Client: The target is the transcription termination/antitermination protein NusG from Spirochaetota, possibly a single domain of it: MGKKWYVLQVVVGGEDKVARSLEVLKEGFEKDEEKRGIIGNIRVPVEETQEIKNGKKRKVKRKMFPGYVFMEIGFPQALIDAKKIYSEIVLLNGVGTFIGARNDGLPQPIPDKEVEEILVRMGEIKKSVHKPTIAVDFEIGNKVRVVEGPFKDLSGKIETIDFEKGKVKVKIEIFGMPTPVDLDMVQIEKV

The starting design is a 63-residue minibinder: DEEEERRRERRAEIELQFMRILARYLTEAEFKRLFRRLAKRNPEYYEEFREVFEEWKERKKRQ

Folding the sequences together gives this model.
Amino acid sequence: MGKKWYVLQVVVGGEDKVARSLEVLKEGFEKDEEKRGIIGNIRVPVEETQEIKNGKKRKVKRKMFPGYVFMEIGFPQALIDAKKIYSEIVLLNGVGTFIGARNDGLPQPIPDKEVEEILVRMGEIKKSVHKPTIAVDFEIGNKVRVVEGPFKDLSGKIETIDFEKGKVKVKIEIFGMPTPVDLDMVQIEKV
Amino acid sequence: DEEEERRRERRAEIELQFMRILARYLTEAEFKRLFRRLAKRNPEYYEEFREVFEEWKERKKRQ
Repeated sequence: MGKKWYVLQVVVGGEDKVARSLEVLKEGFEKDEEKRGIIGNIRVPVEETQEIKNGKKRKVKRKMFPGYVFMEIGFPQALIDAKKIYSEIVLLNGVGTFIGARNDGLPQPIPDKEVEEILVRMGEIKKSVHKPTIAVDFEIGNKVRVVEGPFKDLSGKIETIDFEKGKVKVKIEIFGMPTPVDLDMVQIEKV
Repeated sequence: DEEEERRRERRAEIELQFMRILARYLTEAEFKRLFRRLAKRNPEYYEEFREVFEEWKERKKRQ
């Protein structure tokens, strides 16, 4: 309510550093009564892929929009206060500018619906990797095989289940070590 | 193969949507840089990105 989505243009490759700096700034704002609640969610959309390099399987995260960071900001109503917040953000190392400019010098927000559509469509790409699963009752201790994702064809036992989110933690042997891995239920099947 | 081609196509569709959304807010210089970056990432879909950029240029002329 009052926060809007904005897009920052940042140094390509520096998106995570900027996002971390923005999170630190947000934490500082939460300690200041006058600035509490100004900064909302900060998003650096990524896609996960798997590549084989030198015969080894690697999980690779790639930026969906290199050089851009999405963030929610509730600028103060008074223009001078809003410009102070603006300056604190754009002076962060690695930040270039906000996308868009109003006549008053503040950045142009992007309607929430348009940002949400992008984020939902990104979630649909991740879901298109998941095959529909038969409705089965998974239980802790069930032996399962991974059918999608970076751990495909590996097997393990279910350690925990979150039915509300459709998530499981599976203990998979990796190099002889049992390693808990977080998976979606659509990525596994009972053995 | 065909599954990877479908994934690349869906990614390109999402990036085209992103480009169209930002078209309303970017200067010509910023939009040209976005176009170049997205087209380089998706060389198979260069013409689709170019069409969005050219449509933007034509709309800007009318404004």

Where does it sit?

Consultant: Its first helix lies across a largely hydrophobic patch that includes the target's M64, F65, Y68, F70, I110 and I118, with salt bridges to E47, E114 and R121. Its second helix rests against the target's K63, P66 and Y68. Every structure and outcome here is computed, and none is measured.

Client: For the first round, what would you anticipate from R11Q+E13S, both in the first helix?

Consultant: A predicted decline in binding. The binder's R11 pairs with the target's E47 and leans on M64, while its E13 pairs with the target's R121. The variant cannot be placed reliably on the target. Losing these salt bridges is a plausible cause, though neither substitution can be blamed individually. The starting design remains the reference, meaning the best so far.

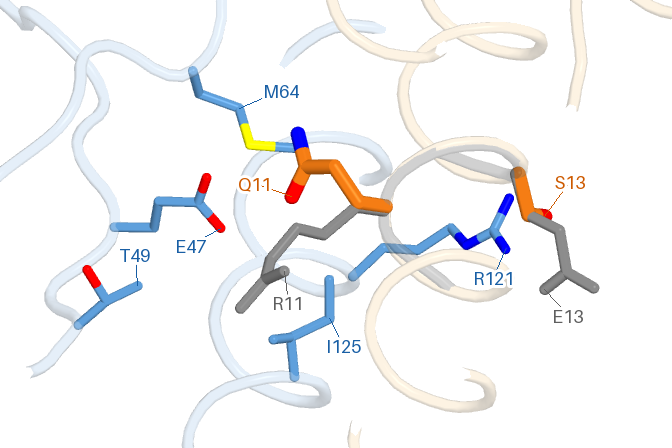
R11Q+E13S is overlaid on the earlier pose near E47, M64 and R121, with old side chains gray, new ones orange and target residues blue. Dashes in these pictures mark polar contacts in a single prediction; the text counts only contacts that most of the models share.

Client: Is R10L, in the same helix, tolerated without loss of affinity?

Consultant: Yes, and predicted affinity even improves. Arginine and leucine both lie against the target's I125, so the contacts alone don't explain the gain. An uncharged, hydrophobic side chain may simply suit that neighbour better. R10L enters the reference.

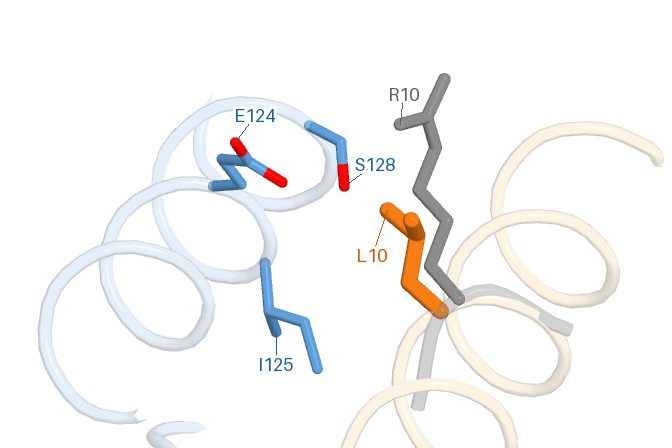
R10L is shown beside the target's E124, I125 and S128.

Client: Would F18S+R41K, one substitution in each of the first two helices, count as affinity-maturing?

Consultant: No, it erodes predicted affinity severely, and no dependable bound arrangement emerges. The binder's F18 nestles among the target's F65, Y68, F70 and I118, a space that small, polar serine could hardly fill. Its R41 hydrogen-bonds to the K63 backbone and rests on P66. I suspect the missing ring, but this round cannot separate the two. Both are dropped.

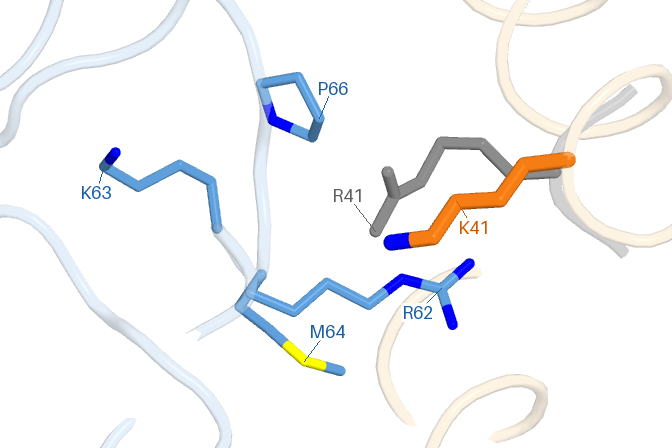
R41K is overlaid on the earlier pose near the target's R62, K63 and P66.

Client: What do you expect from R24H, late in the first helix?

Consultant: Essentially no change in predicted binding. Arginine forms a salt bridge with the target's E114, whereas histidine makes no lasting contact. That bridge appears dispensable, and the reference stays as it is.

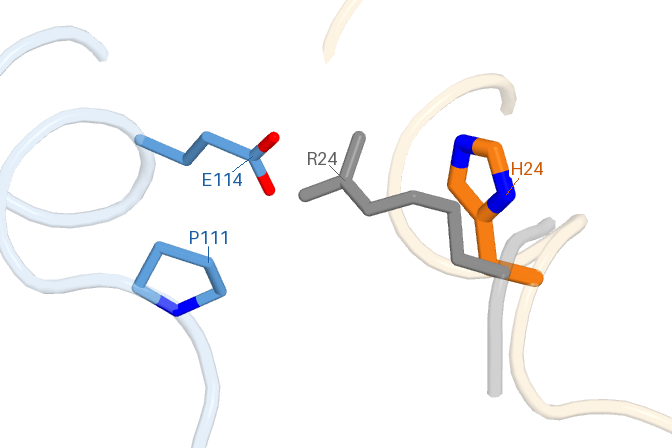
R24H is shown near the target's P111 and E114.

Client: Can the binder take E15Q+E30Q, in the first and second helices, without losing affinity?

Consultant: Yes, and the computed affinity rises. The binder's E15 only grazes the target's M64 and F65, but Q15 settles against M64 and hydrogen-bonds to its backbone. An amide can donate such a bond, which a charged carboxylate cannot. Position 30 goes from no stable contact to brushing the target's Q9. The credit belongs to the pair, and both are carried forward.

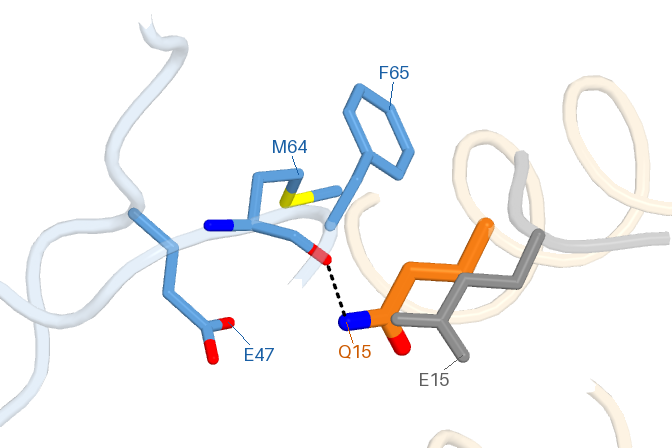
E15Q is shown with the target's E47, M64 and F65.

Client: Is L22M, in the first helix, a maturing substitution?

Consultant: Yes, it is predicted to mature affinity. Leucine touches the target's Y68, and methionine keeps that contact while reaching I99. Its longer, flexible chain probably fits this hydrophobic surface better. The binder's Q30 also gains a hydrogen bond to the target's Q9. L22M joins the reference.

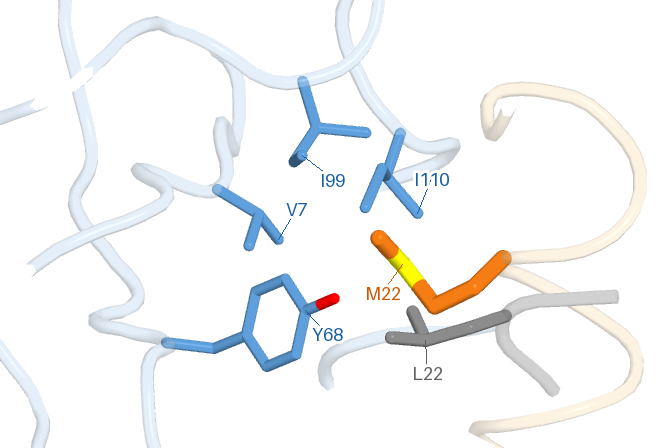
L22M is shown among the target's V7, Y68, I99 and I110.

Client: What outcome would you anticipate for L26M, in the loop after that helix?

Consultant: A predicted improvement. Leucine meets the target's I99, while methionine spans both I99 and Y68. The binder's M22 now reaches V7 and I110, and its Y25 forms a backbone hydrogen bond with G100, although I14, Q15 and I21 lose some packing. A closer fit around the loop may outweigh those losses. L26M is kept.

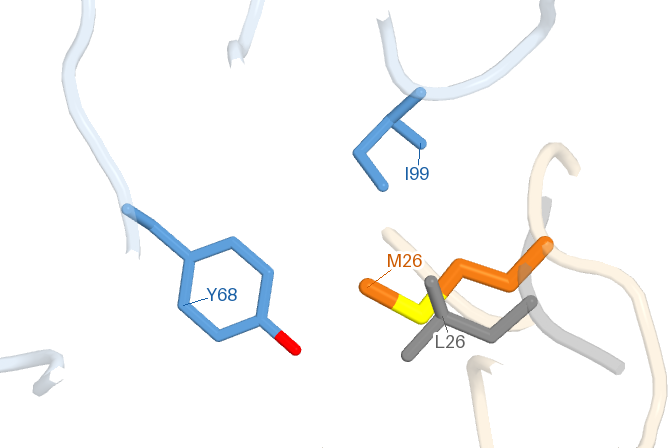
L26M is shown beside the target's Y68 and I99.

Client: Is D1S, at the N-terminus, tolerated?

Consultant: Yes, with predicted affinity unchanged. Neither aspartate nor serine engages the target. The binder's I14 regains contact with F65, to no evident benefit, and the reference keeps D1.

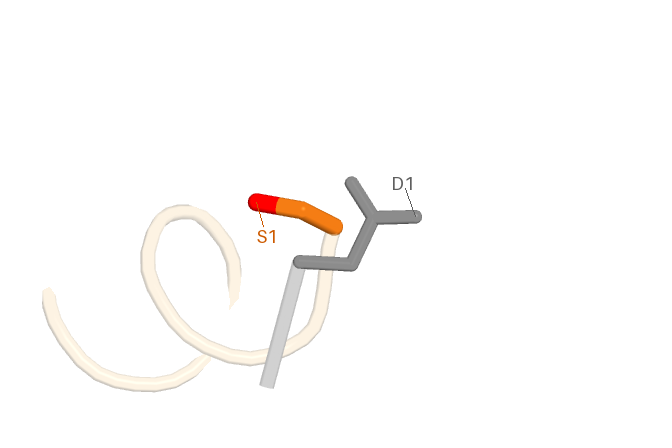
D1S is shown with no target residue close enough to draw.

Client: Would Q17L, midway along the first helix, mature affinity?

Consultant: No, modelled affinity stays flat. Glutamine hydrogen-bonds to the target's E117 and R121 and lies against I118. Leucine gives up those bonds and rests on E117 and I118. Hydrophobic contact seems to make up for the polar bonds and no more, so Q17 stays.

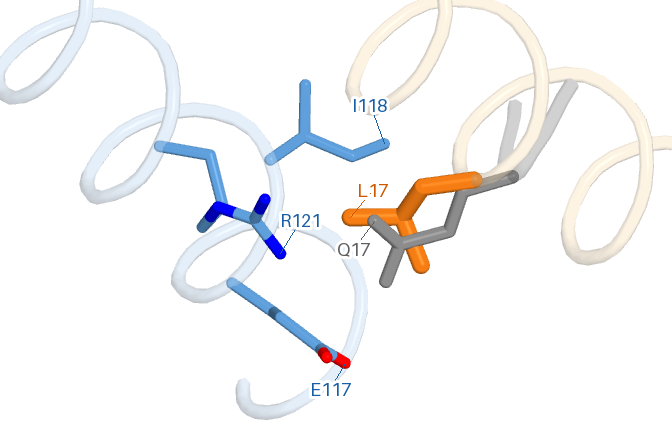
Q17L is shown with the target's E117, I118 and R121.

Client: What would you expect if the next round brought R7S+Y25W, toward opposite ends of that helix?

Consultant: About the same predicted binding. The binder's R7 only skims the target's I125, and serine loses even that. Tryptophan at 25 preserves the backbone bond to G100 and the contact with Q108, but exchanges I110 for P111. The larger ring appears to fit, yet the pair brings no advantage and is set aside.

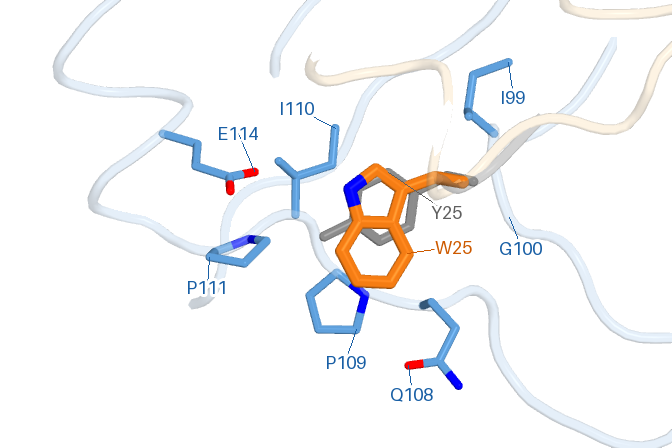
Y25W is shown near the target's G100, Q108, I110 and P111.

Client: Is affinity preserved when that tryptophan comes in L10Y+Y25W?

Consultant: Yes, it is predicted to hold level. The binder's L10 lies on the target's E124 and I125, whereas tyrosine moves to R121, G149 and P150 and hydrogen-bonds to the G149 backbone. W25 touches Q108, I110 and P111, but the G100 bond goes. These look like even trades, and neither substitution is adopted.

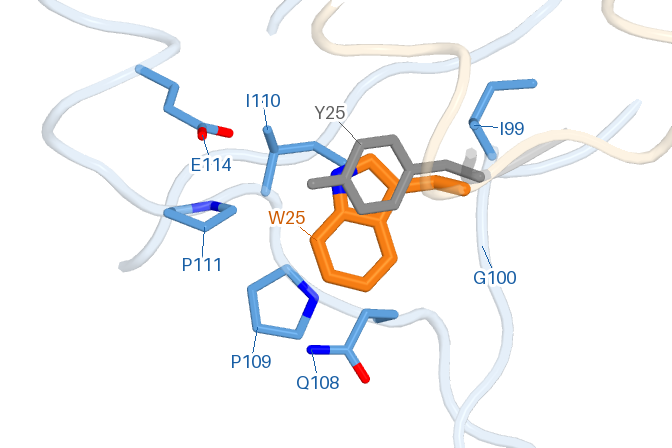
Y25W, from the pair with L10Y, is shown near the target's Q108, I110 and P111.

Client: Would the charge reversal E9R, early in the first helix, be affinity-maturing?

Consultant: No, computed affinity hardly moves. Neither side chain holds a contact with the target, which probably explains why the charge matters so little. The reference is unchanged.

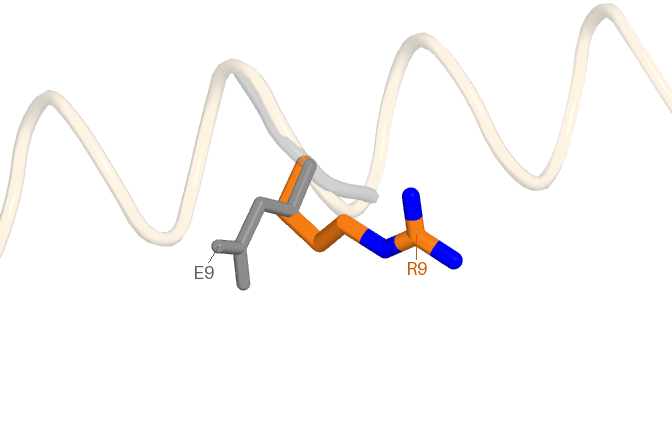
E9R is shown with no target residue within drawing range.

Client: What do you anticipate for R33E+E51K, in the second and third helices?

Consultant: Better predicted binding. The binder's R33 hydrogen-bonds to the target's Q9, while glutamate only brushes Q9 and Y68. Position 51 stays clear of the target either way. Elsewhere, the binder's I14 and Q15 gain contact with F65, and Y25 with P111, while Q17 leaves I118 and the G100 bond to Y25 disappears. These shifts don't clearly explain the gain or assign it to either substitution. Both enter the reference.

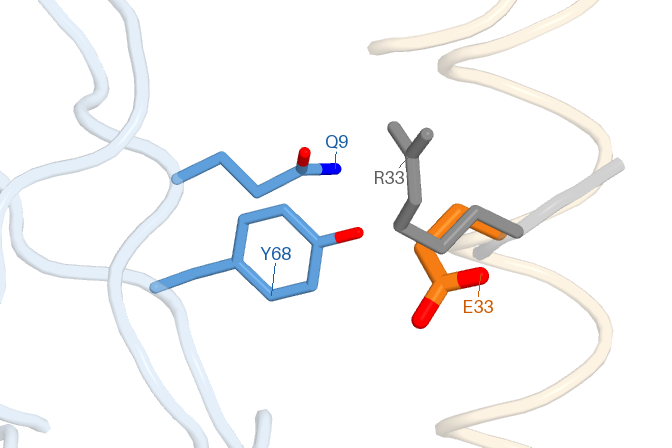
R33E is shown near the target's Q9 and Y68.

Client: Returning to position 22, is M22F tolerated without loss of affinity?

Consultant: No, the prediction is a loss. Phenylalanine retains methionine's contacts with the target's V7 and I110 and adds F70. However, the binder's Y25 loses its packing against P111 and E114, despite recovering the G100 bond, and Q30 comes off I99. A rigid ring may displace neighbours that a flexible chain accommodates. M22 stays.

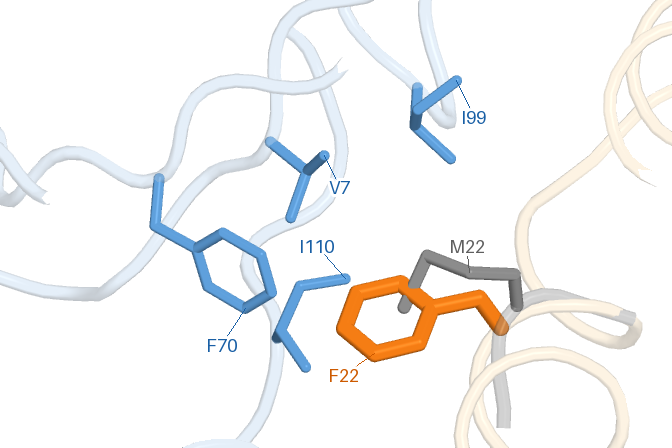
M22F is shown among the target's V7, F70, I99 and I110.

Client: Would you call R37A, in the second helix, a maturing substitution?

Consultant: No, expected affinity stays flat. Arginine lies against the target's Q9, V12 and Y68 and hydrogen-bonds to the backbones of V10 and G67, while alanine just grazes P66. New contacts, including the binder's L38 with F65, may compensate. An extensive network need not be essential, though the reference retains R37.

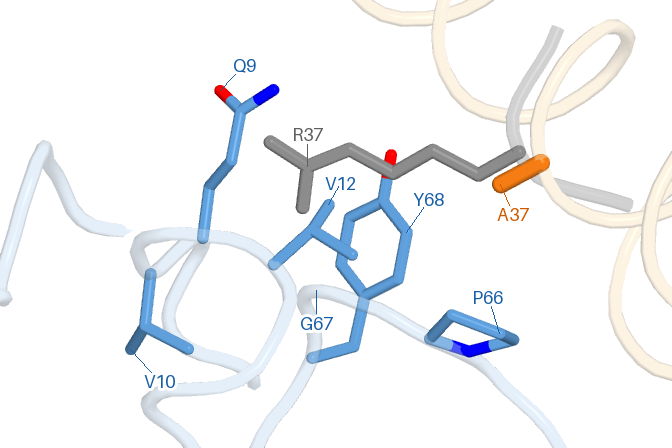
R37A is shown with the target's Q9, V10, V12, P66, G67 and Y68.

Client: And what would you anticipate from R41A, a turn further along?

Consultant: Essentially unchanged predicted binding. Arginine forms a salt bridge with the target's E47, bonds to the K63 backbone and touches R62 and P66. Alanine keeps only P66. That tolerance points toward F18S as the trouble in F18S+R41K, although lysine and the earlier background make the comparison imperfect. R41 stays.

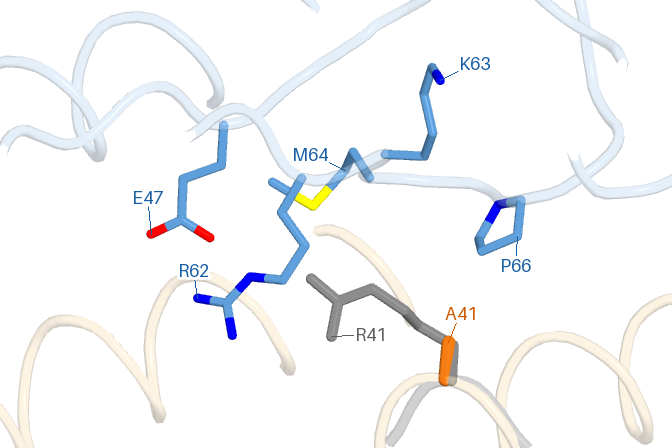
R41A is shown with the target's E47, R62, K63 and P66.

Client: Which design comes out best overall?

Consultant: The one carrying R10L+E15Q+L22M+L26M+E30Q+R33E+E51K. It is predicted to bind far better than the start, and its interface is modelled with confidence. Its sequence is: DEEEERRRELRAEIQLQFMRIMARYMTEAQFKELFRRLAKRNPEYYEEFRKVFEEWKERKKRQ

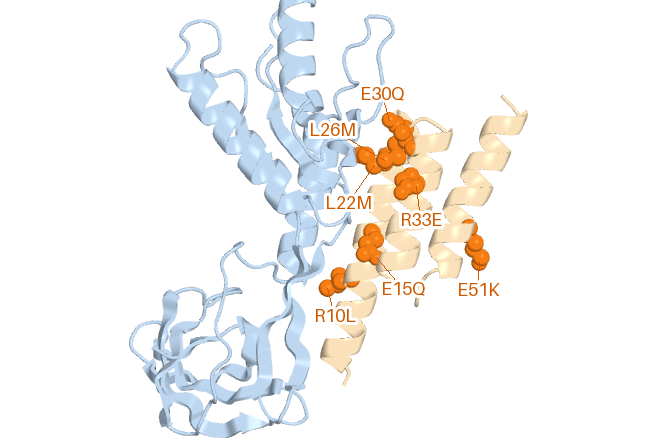
The final complex has the target in pale blue and the binder in pale orange, with side chains that differ from the start as orange spheres.

Client: So what does this target want from a binder?

Consultant: The predictions favor a hydrophobic core built around the binder's F18, set among the target's F65, Y68, F70 and I118. The binder's I14, I21, Y25 and L34 flank it, though their individual importance is untested. Flexible methionines suit position 22, against V7 and I110, and position 26, against Y68 and I99. Leucine beats arginine at position 10, beside I125.

Around that core, the predictions favor glutamines at 15 and 30, which in the best design bond to the target's backbone at M64 and at F98 and G100. They also favor E33 with K51, for unclear reasons. Both gains are known only as pairs.

They argue against phenylalanine at 22, against F18S+R41K, and against removing both R11 and E13, the partners of the target's E47 and R121. The binder's Q17, R24, R37 and R41 each accept the lone replacement tried, so a hydrogen bond or salt bridge in a model does not by itself show that a residue is needed.